The binder, a nanobody, covers a surface of a GNAT acetyltransferase from Bacillaceae made up of a stretch of β-strand, a neighboring helix and the loops around them. The structures and outcomes described here are all computed, and none has been tested in the laboratory.

Target sequence: MLKKEGKEIQAYAYFEVNPDIAEASLEYIGVAKAWRNSGLGTKMLKEAVTEMFSFPTIKEIKLVVQYSNGPANHIYFKTGFKQQDRLISYVLKR

Starting nanobody: EVQLVESGGGLVQPGGSLRLSCAASGFTFSNDFMAWFRQAPGKEREGVSGIDPGGGSTYYADSVKGRFTISSDNAKNTVYLQMNSLRPEDTAVYYCARGSWITISGHLLLTYDYWGKGTLVTVSS

Predicted complex (target, then binder):
């Protein structure tokens, strides 16, 4: 018999949707320590993008990071984000 | 009812190999993320390897990269973990788990909510 245990969160993202301006904003993304550098972060970002664009009014996704956050920026570029400013925001349009 | 049944554990010498299997029933693989976890005595359960059954993408913890290989046979609803170059620190109960994407009010989570009973792997002289 399979015993269901409590949920174990291994990856997490938080986003907000603002349909009035056709934008979604990715506020946080992270993976459990064991999964860092595994590719799961990139998968998590792709799933978050899919979920945000499932709202039909949303035309672009923004996130804001410090320019010096190099490893996280790499993930953003691999998923199609373009730098809008060096230090302020990234945007993915559909 | 969802069931995950692990097999293939056992006693092996350092440097040896084992192949674990996880037979799934009660669901057909979809976009769910399947993974292997392990728990050694006195330690917290940790992720080992994961796979997207529909997409074929694979994921490995740093501690097992190059030694372990995850694969799936979607026709048999089975996930495998080939473990090579085993070390004493790989001794643990290995669990197969099914993960799901959950979205609640802008929170997107990858959680593992169905677990097998585990199979013991002991690496010792």
């Amino acid at each position: 018999m399979l015993k269901k245990e409590g949920k174990e969160i291994q990856a997490y993202a938080y986003f907000e949707v603002n349909p009035d301006i056709a934008e979604a904003s990715l506020e946080y993304i992270g993976v459990a320590k064991a999964w860092r550098n595994s590719g799961l972060g990139t998968k998590m970002l792709k799933e978050a993008v899919t979920e945000m664009f499932s709202f039909p009014t949303i035309k672009e996704i923004k996130l804001v990071v410090q320019y010096s956050n190099g490893p996280a920026n790499h993930i953003y570029f691999k998923t199609g984000f373009k730098q809008q400013d060096r230090l302020i925001s990234y945007v993915l349009k559909r | 009812e969802v069931q995950l049944v692990e097999s293939g554990g056992g006693l092996v010498q350092p440097g040896g190999s084992l192949r674990l299997s996880c037979a799934a029933s009660g669901f057909t693989f979809s976009n769910d993320f399947m993974a292997w976890f392990r728990q050694a005595p006195g330690k917290e359960r940790e992720g080992v390897s994961g796979i997207d059954p529909g997409g074929g993408s694979t994921y490995y913890a740093d501690s097992v990269k190059g030694r372990f290989t995850i694969s799936s046979d979607n026709a048999k609803n089975t996930v495998y973990l080939q473990m090579n170059s085993l070390r004493p620190e790989d001794t643990a109960v290995y669990y197969c788990a099914r993960g799901s994407w959950i979205t609640i009010s802008g929170h997107l989570l990858l959680t593992y909510d169905y677990w097998g009973k585990g199979t013991l792997v002991t690496v010792s002289s």

Residues are numbered sequentially along each chain, without an antibody numbering scheme. In the starting design, the binder's CDR3 loop runs alongside the target's strand from E8 to F15 and forms backbone hydrogen bonds with it. CDR3 side chains also reach the target's helix from L40 to E51, while CDR1, CDR2 and the framework supply the surrounding contacts. Every swap is in the binder, and each mutant is made from and compared with the best design so far.

The first mutant swaps Y to F at position 112 in CDR3, where the tyrosine lies against target Q10 and pairs its backbone with target E8. Predicted affinity rises sharply, and this becomes the best design so far. F112 keeps both interactions, and binder T111 gains a hydrogen bond to the E8 backbone. Removing the hydroxyl may let the ring settle more easily, but the contacts do not explain so large a gain.

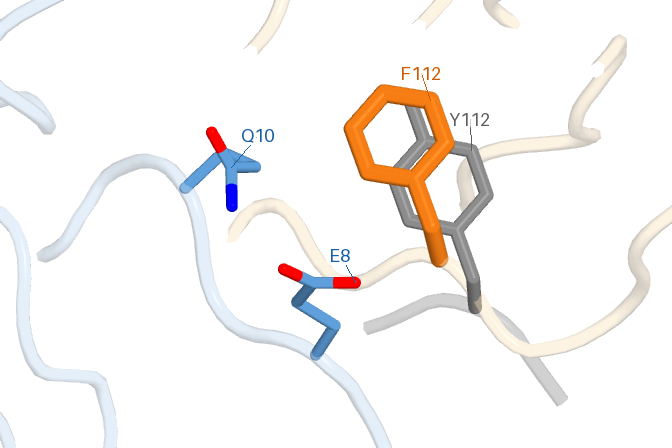
Y to F at position 112 near target E8 and Q10, with the old side chain in gray, the new one in orange and target residues in blue. In every panel, a dashed line is a polar contact in that particular model; the discussion ignores those that don't recur across predictions.

The next mutant combines L to G at position 110 with D to F at position 113, both in CDR3. L110 forms backbone hydrogen bonds with target Q10 and A11 and nestles against A11 and L40, while D113 touches target K7. The pair is predicted to be severely damaging, and the binder can no longer be placed reliably. Glycine probably removes a hydrophobic anchor and loosens the paired backbone, although F113 may share the blame.

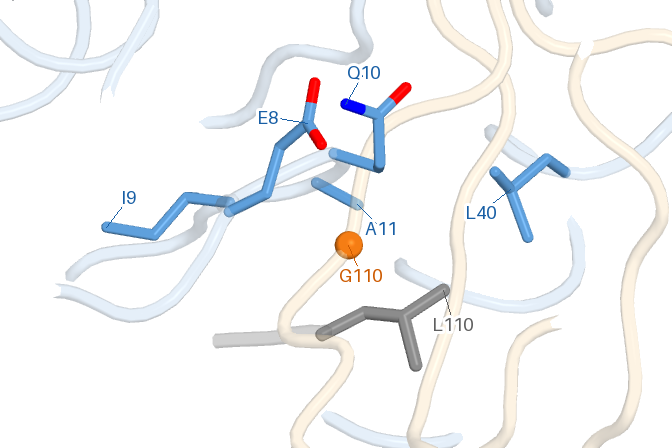
L to G at position 110, overlaid on the earlier design's pose, with target E8 to A11 and L40.

G to S at position 50 in CDR2 is tested with T to G at position 111 in CDR3. G50 grazes target W35, and T111 rests on target K7 and I9 and hydrogen-bonds to the E8 backbone. Predicted affinity is about the same, and neither swap is kept. S50 now meets W35, which binder A35 leaves. G111 makes only faint contact, while binder D113 gains a salt bridge to K7, so gains and losses may cancel.

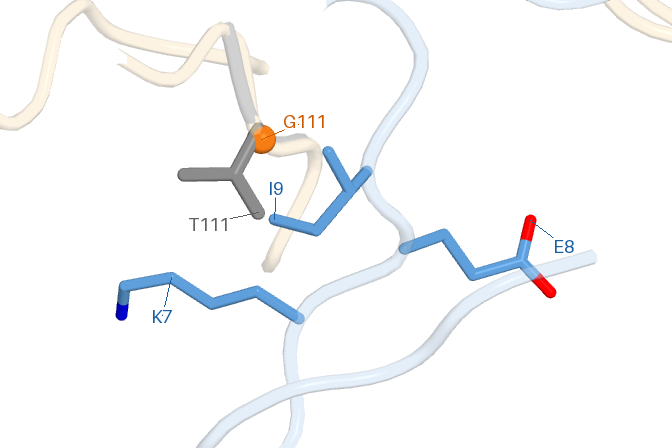
T to G at position 111 beside target K7, E8 and I9.

Another mutant changes L to A at position 109 and T to L at position 111. L109 lies against target I9 and Y12, and T111 contacts target K7, E8 and I9. The calculation favors the pair, making this the best design so far, with F112 retained. A109 touches only I9, L111 spreads across K7, E8 and I9, and binder W115 gains a hydrogen bond to the backbone of target G6. Shifting bulk along the loop may improve its fit to the strand, but neither swap can be credited alone.

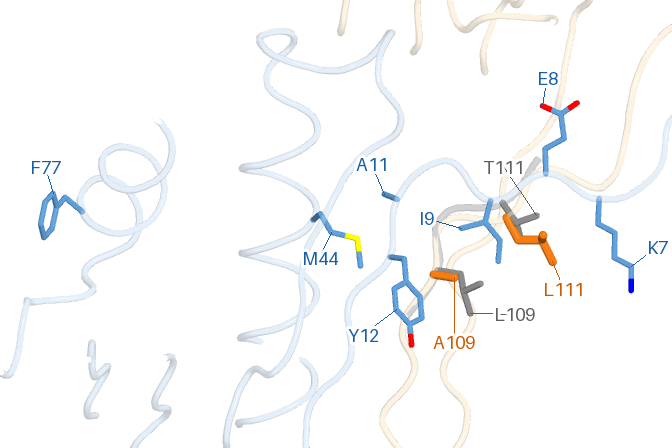
L to A at position 109 and T to L at position 111, with target residues including K7, E8, I9 and Y12.

L to R at position 108 is then paired with L to G at position 110. In CDR3, L108 bonds to the backbone of target A13 and sits against M44, E47 and A48 on the helix, while L110 bridges target A11 and L40. Predicted affinity falls steeply, and no dependable binding arrangement emerges. Both leucines connect the strand to the helix, so replacing them with a charged residue and a glycine plausibly dismantles the hydrophobic center of the interface.

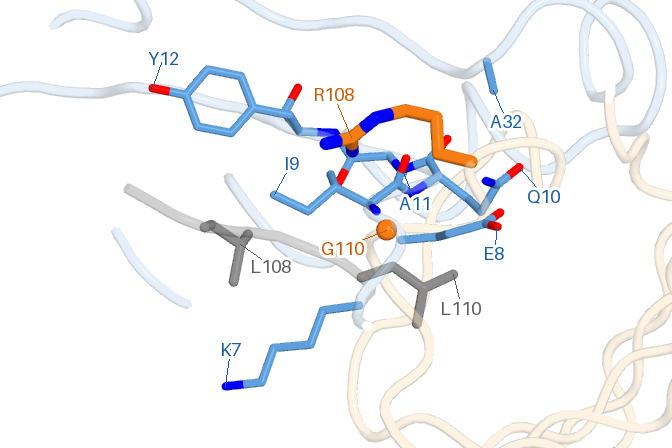
L to R at position 108 and L to G at position 110, overlaid on the earlier design's pose, with target K7 to Y12 and A32.

A single swap, G to R at position 54, alters a CDR2 residue that has no persistent contact with the target. It is predicted to be tolerated, with no gain, and is not carried forward. R54 also finds no partner, presumably leaving its charge in solvent.

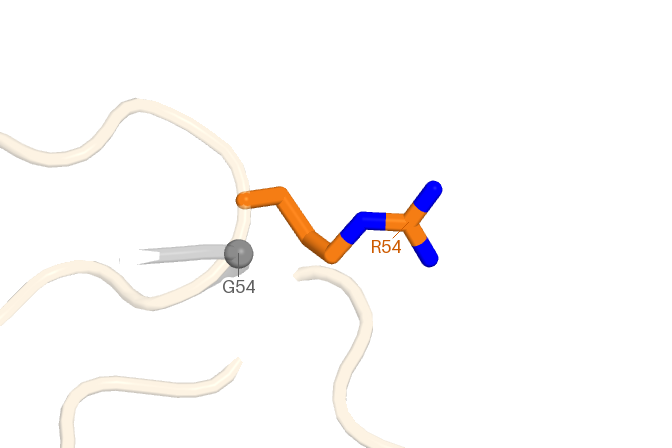
G to R at position 54, with no target residue near enough to draw.

The following mutant carries D to R at position 52 in CDR2 and Y to E at position 114 in CDR3. D52 forms a salt bridge with target K43, and Y114 leans on target K3. Together the swaps are predicted to weaken binding greatly. R52 puts a positive charge close to K43, and E114 makes no lasting contact. Turning attraction into repulsion is the likelier cause, though the swaps are not separated.

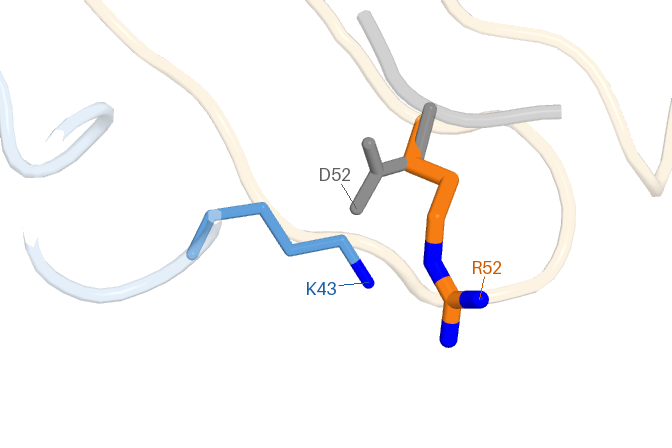
D to R at position 52 beside target K43.

F to I at position 29 changes a CDR1 residue that does not engage the target. Predicted affinity holds steady, and the swap is set aside. I29 likewise stays clear of the target. Binder A35 loses contact with target W35, and binder L110 with target A11, which suggests that these particular contacts can lapse at little cost.

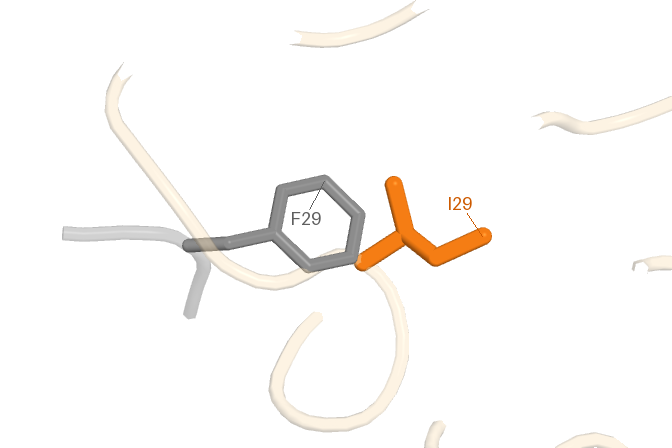
F to I at position 29, with the old binder overlaid on the new pose and no target residue within drawing range.

Within CDR3, W to F at position 101 is combined with L to E at position 111. W101 covers target K43, M44 and E47, and L111 lies along target K7, E8 and I9. The calculation shows no clear preference, so the best design so far stands. F101 covers the same helix residues, suggesting that a smaller aromatic ring suffices. E111 touches only K7, whose opposite charge may offset the lost packing, and binder L110 again slips off A11.

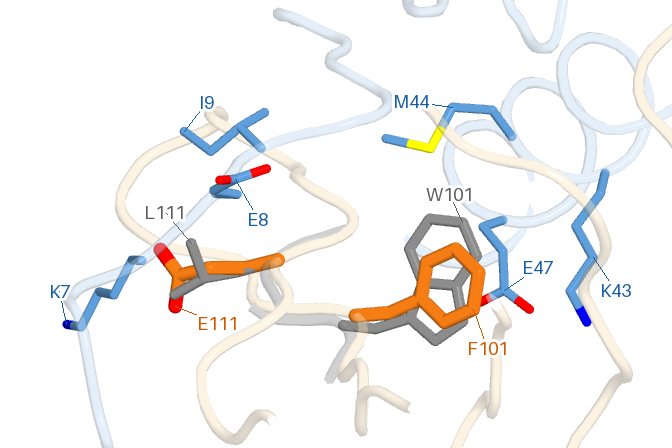
W to F at position 101 and L to E at position 111, with target K7 to I9, K43, M44 and E47.

The next pair is D to E at position 113 and Y to S at position 114. D113 now only brushes target K3, G6 and K7, and Y114 rests on K3. These swaps leave predicted affinity essentially unchanged and are not adopted. The longer E113 reaches K7, while S114 loses K3. This end of CDR3 appears to contribute little through its side chains.

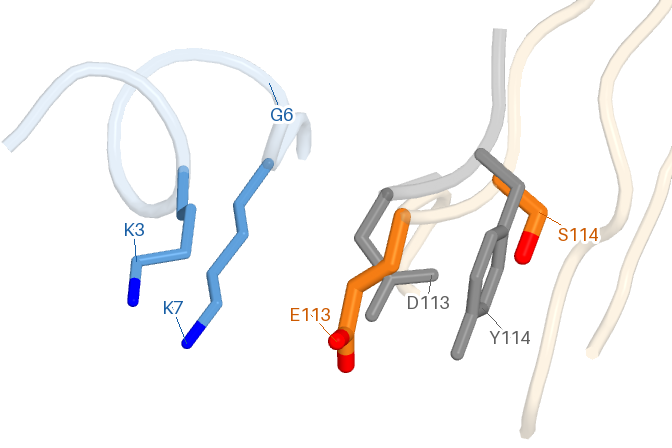
D to E at position 113 and Y to S at position 114 near target K3, G6 and K7.

L to S at position 110 is tested together with F to E at position 112. L110 sits against target A11 and L40, F112 sits against target Q10, and both pair their backbones with the strand. This mutant is strongly disfavored by the calculation, which yields no trustworthy placement of the binder. Polar side chains are costly to bury, and putting them at these nonpolar positions probably undermines the strand pairing. Their separate effects are unknown.

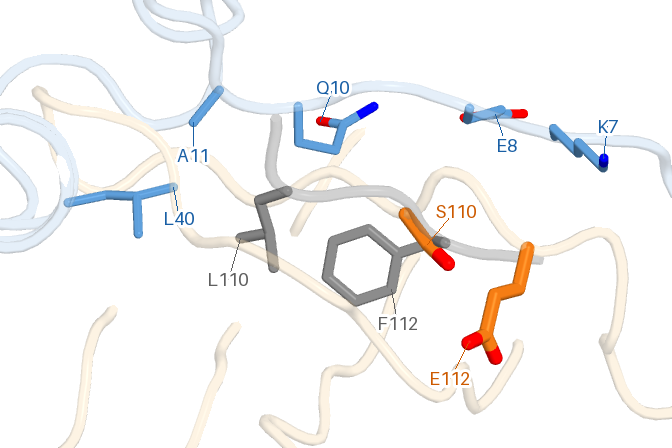
L to S at position 110 and F to E at position 112, overlaid on the earlier design's pose, with target residues including Q10, A11 and L40.

Another mutant brings together Y to W at position 59 in CDR2 and G to S at position 106 in CDR3. Y59 spans target W35, S38, G39, L40 and K43, while G106 pairs with the backbone of target F15. Predicted affinity drops by a wide margin. W59 loses G39, and binder F33 loses L40. S106 keeps its backbone pairing and adds packing with Y14 and F15 and a hydrogen bond to the F15 backbone. The larger ring may disturb the fit around L40, or serine may strain a conformation suited to glycine, but the contacts do not settle which.

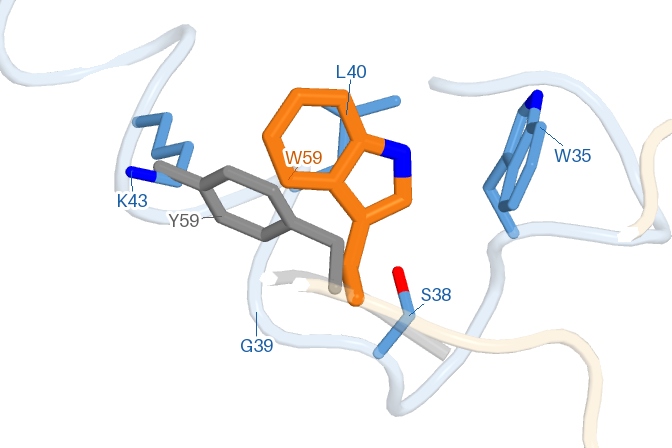
Y to W at position 59, with target W35, S38, G39, L40 and K43.

Y to R at position 114 replaces the ring that lies on target K3. The swap is predicted to be neutral and is not retained. R114 has no stable partner, further evidence that the K3 contact is dispensable.

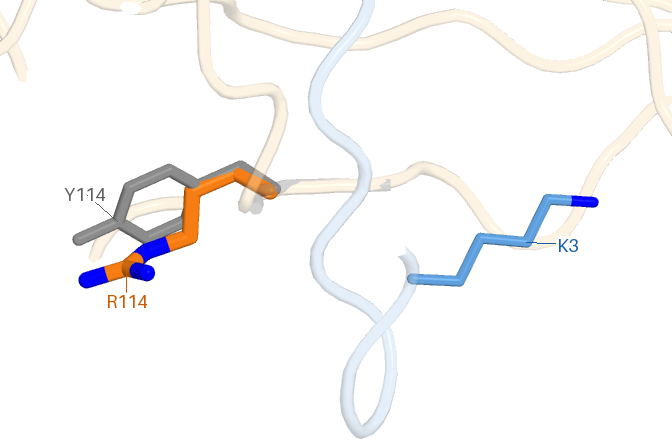
Y to R at position 114 near target K3.

L to M at position 110 is examined alone, at the leucine that fits against target A11 and L40. It is predicted to weaken binding. M110 preserves the backbone hydrogen bonds and the L40 contact but shifts from A11 toward target K43, which binder F33 now also touches. Because the A11 contact lapses harmlessly in other mutants, the likelier explanation is that flexible, unbranched methionine fills this space less well than leucine.

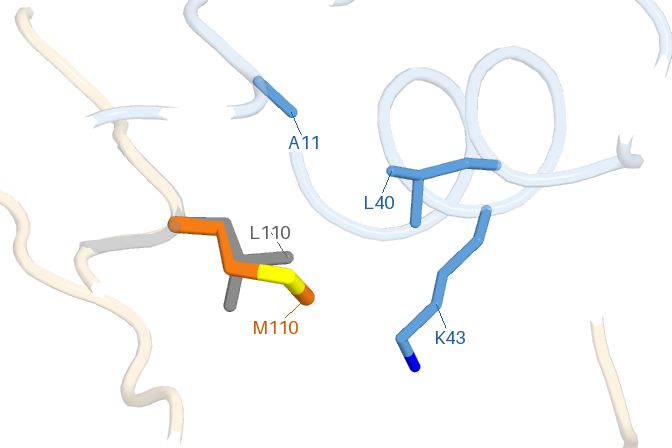
L to M at position 110 among target A11, L40 and K43.

S to R at position 105 involves a CDR3 residue that only skims target Y14. The calculation registers no real change, and serine stays. R105 skims Y14 just as lightly, so its extra length probably extends into solvent.

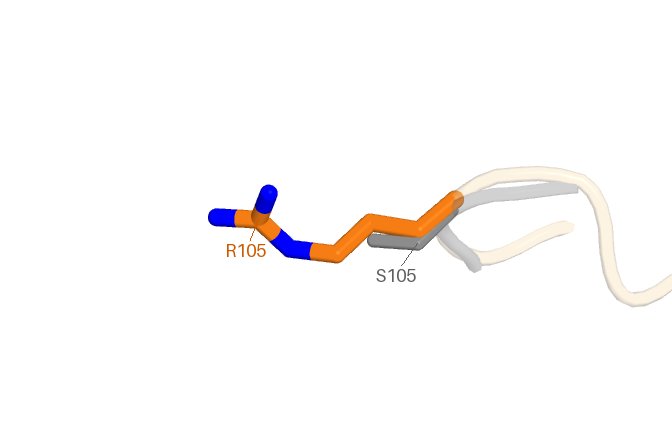
S to R at position 105, with no target residue close enough to show.

H to D at position 107 alters a CDR3 residue that hydrogen-bonds to target Y12 and lies against both Y12 and Y14. Predicted affinity falls. D107 keeps the hydrogen bond and the packing with Y12 but no longer reaches Y14. A flat ring likely suits this aromatic patch better than a short, charged side chain.

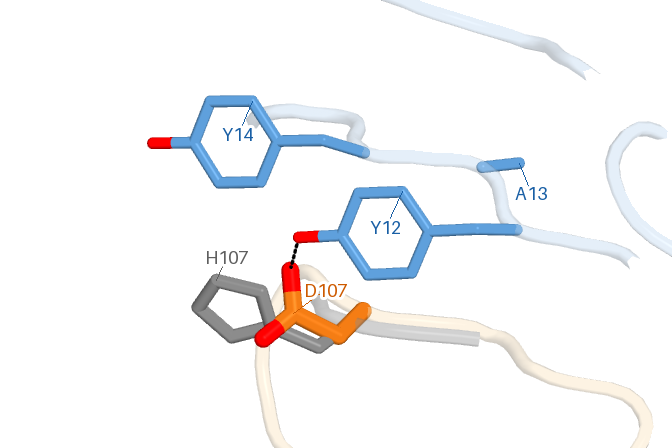
H to D at position 107, with target Y12, A13 and Y14.

I to T at position 102 concerns a CDR3 residue with no consistent target contact. Binding is predicted to stay much the same, and the swap is not kept. T102 is equally uninvolved, which probably explains why added polarity makes no difference.

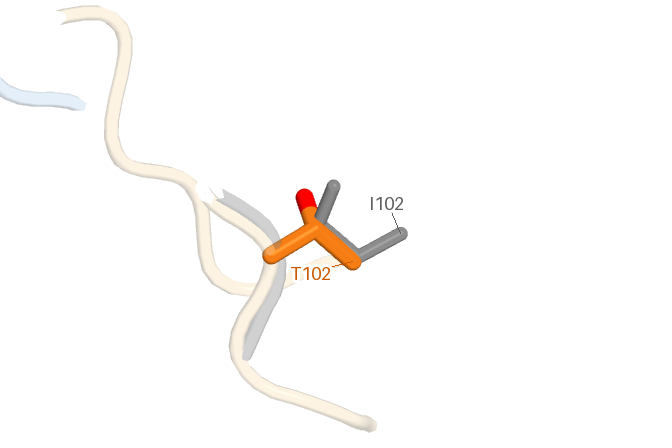
I to T at position 102, with no target residue nearby to draw.

Y to D at position 114 puts an acid in place of the tyrosine on target K3. It is predicted to be tolerated without benefit. D114 makes no steady contact, and binder L110 loses its touch on target A11. Since this position accepts either charge, the earlier penalty for R52 with E114 more probably comes from R52.

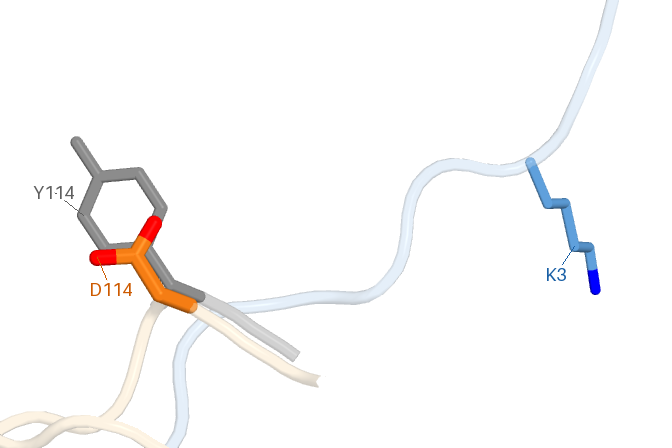
Y to D at position 114 near target K3.

The best design overall carries Y to F at position 112, L to A at position 109 and T to L at position 111. Its predicted affinity is far higher than that of the starting nanobody, and its interface is modelled with confidence.

Final nanobody: EVQLVESGGGLVQPGGSLRLSCAASGFTFSNDFMAWFRQAPGKEREGVSGIDPGGGSTYYADSVKGRFTISSDNAKNTVYLQMNSLRPEDTAVYYCARGSWITISGHLALLFDYWGKGTLVTVSS

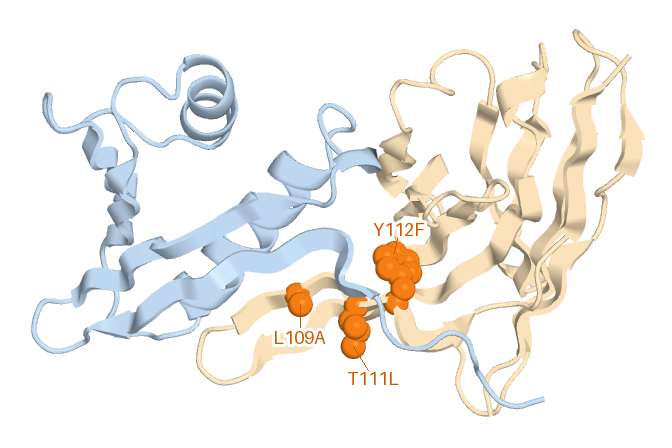
The whole final complex, with the target in pale blue, the binder in pale orange and the side chains that differ from the start as orange spheres.

The predictions favor a binder whose CDR3 pairs with the target's strand from E8 to F15 and sets hydrophobic side chains against the adjacent helix. Leucine is preferred at binder position 110, beside target A11 and L40, where even methionine is disfavored. Phenylalanine is clearly preferred to tyrosine at 112, over target Q10, and histidine to aspartate at 107, against target Y12 and Y14. Alanine at 109 and leucine at 111 are favored as a pair, though 111 accepts other residues. An aromatic ring at 101 suits the helix surface. On evidence from paired swaps, the predictions also support keeping leucine at 108, an acid at 52 opposite target K43, and Y59 and G106.

The changes to avoid are combinations that put glycine, polar or charged residues in place of the hydrophobic side chains at 108, 110 and 112, a positive charge facing target K43, and added bulk at 59 and 106 together. Binder positions 29, 54, 102, 105 and 114 tolerate the swaps tested on their own, but none of those swaps improves predicted affinity.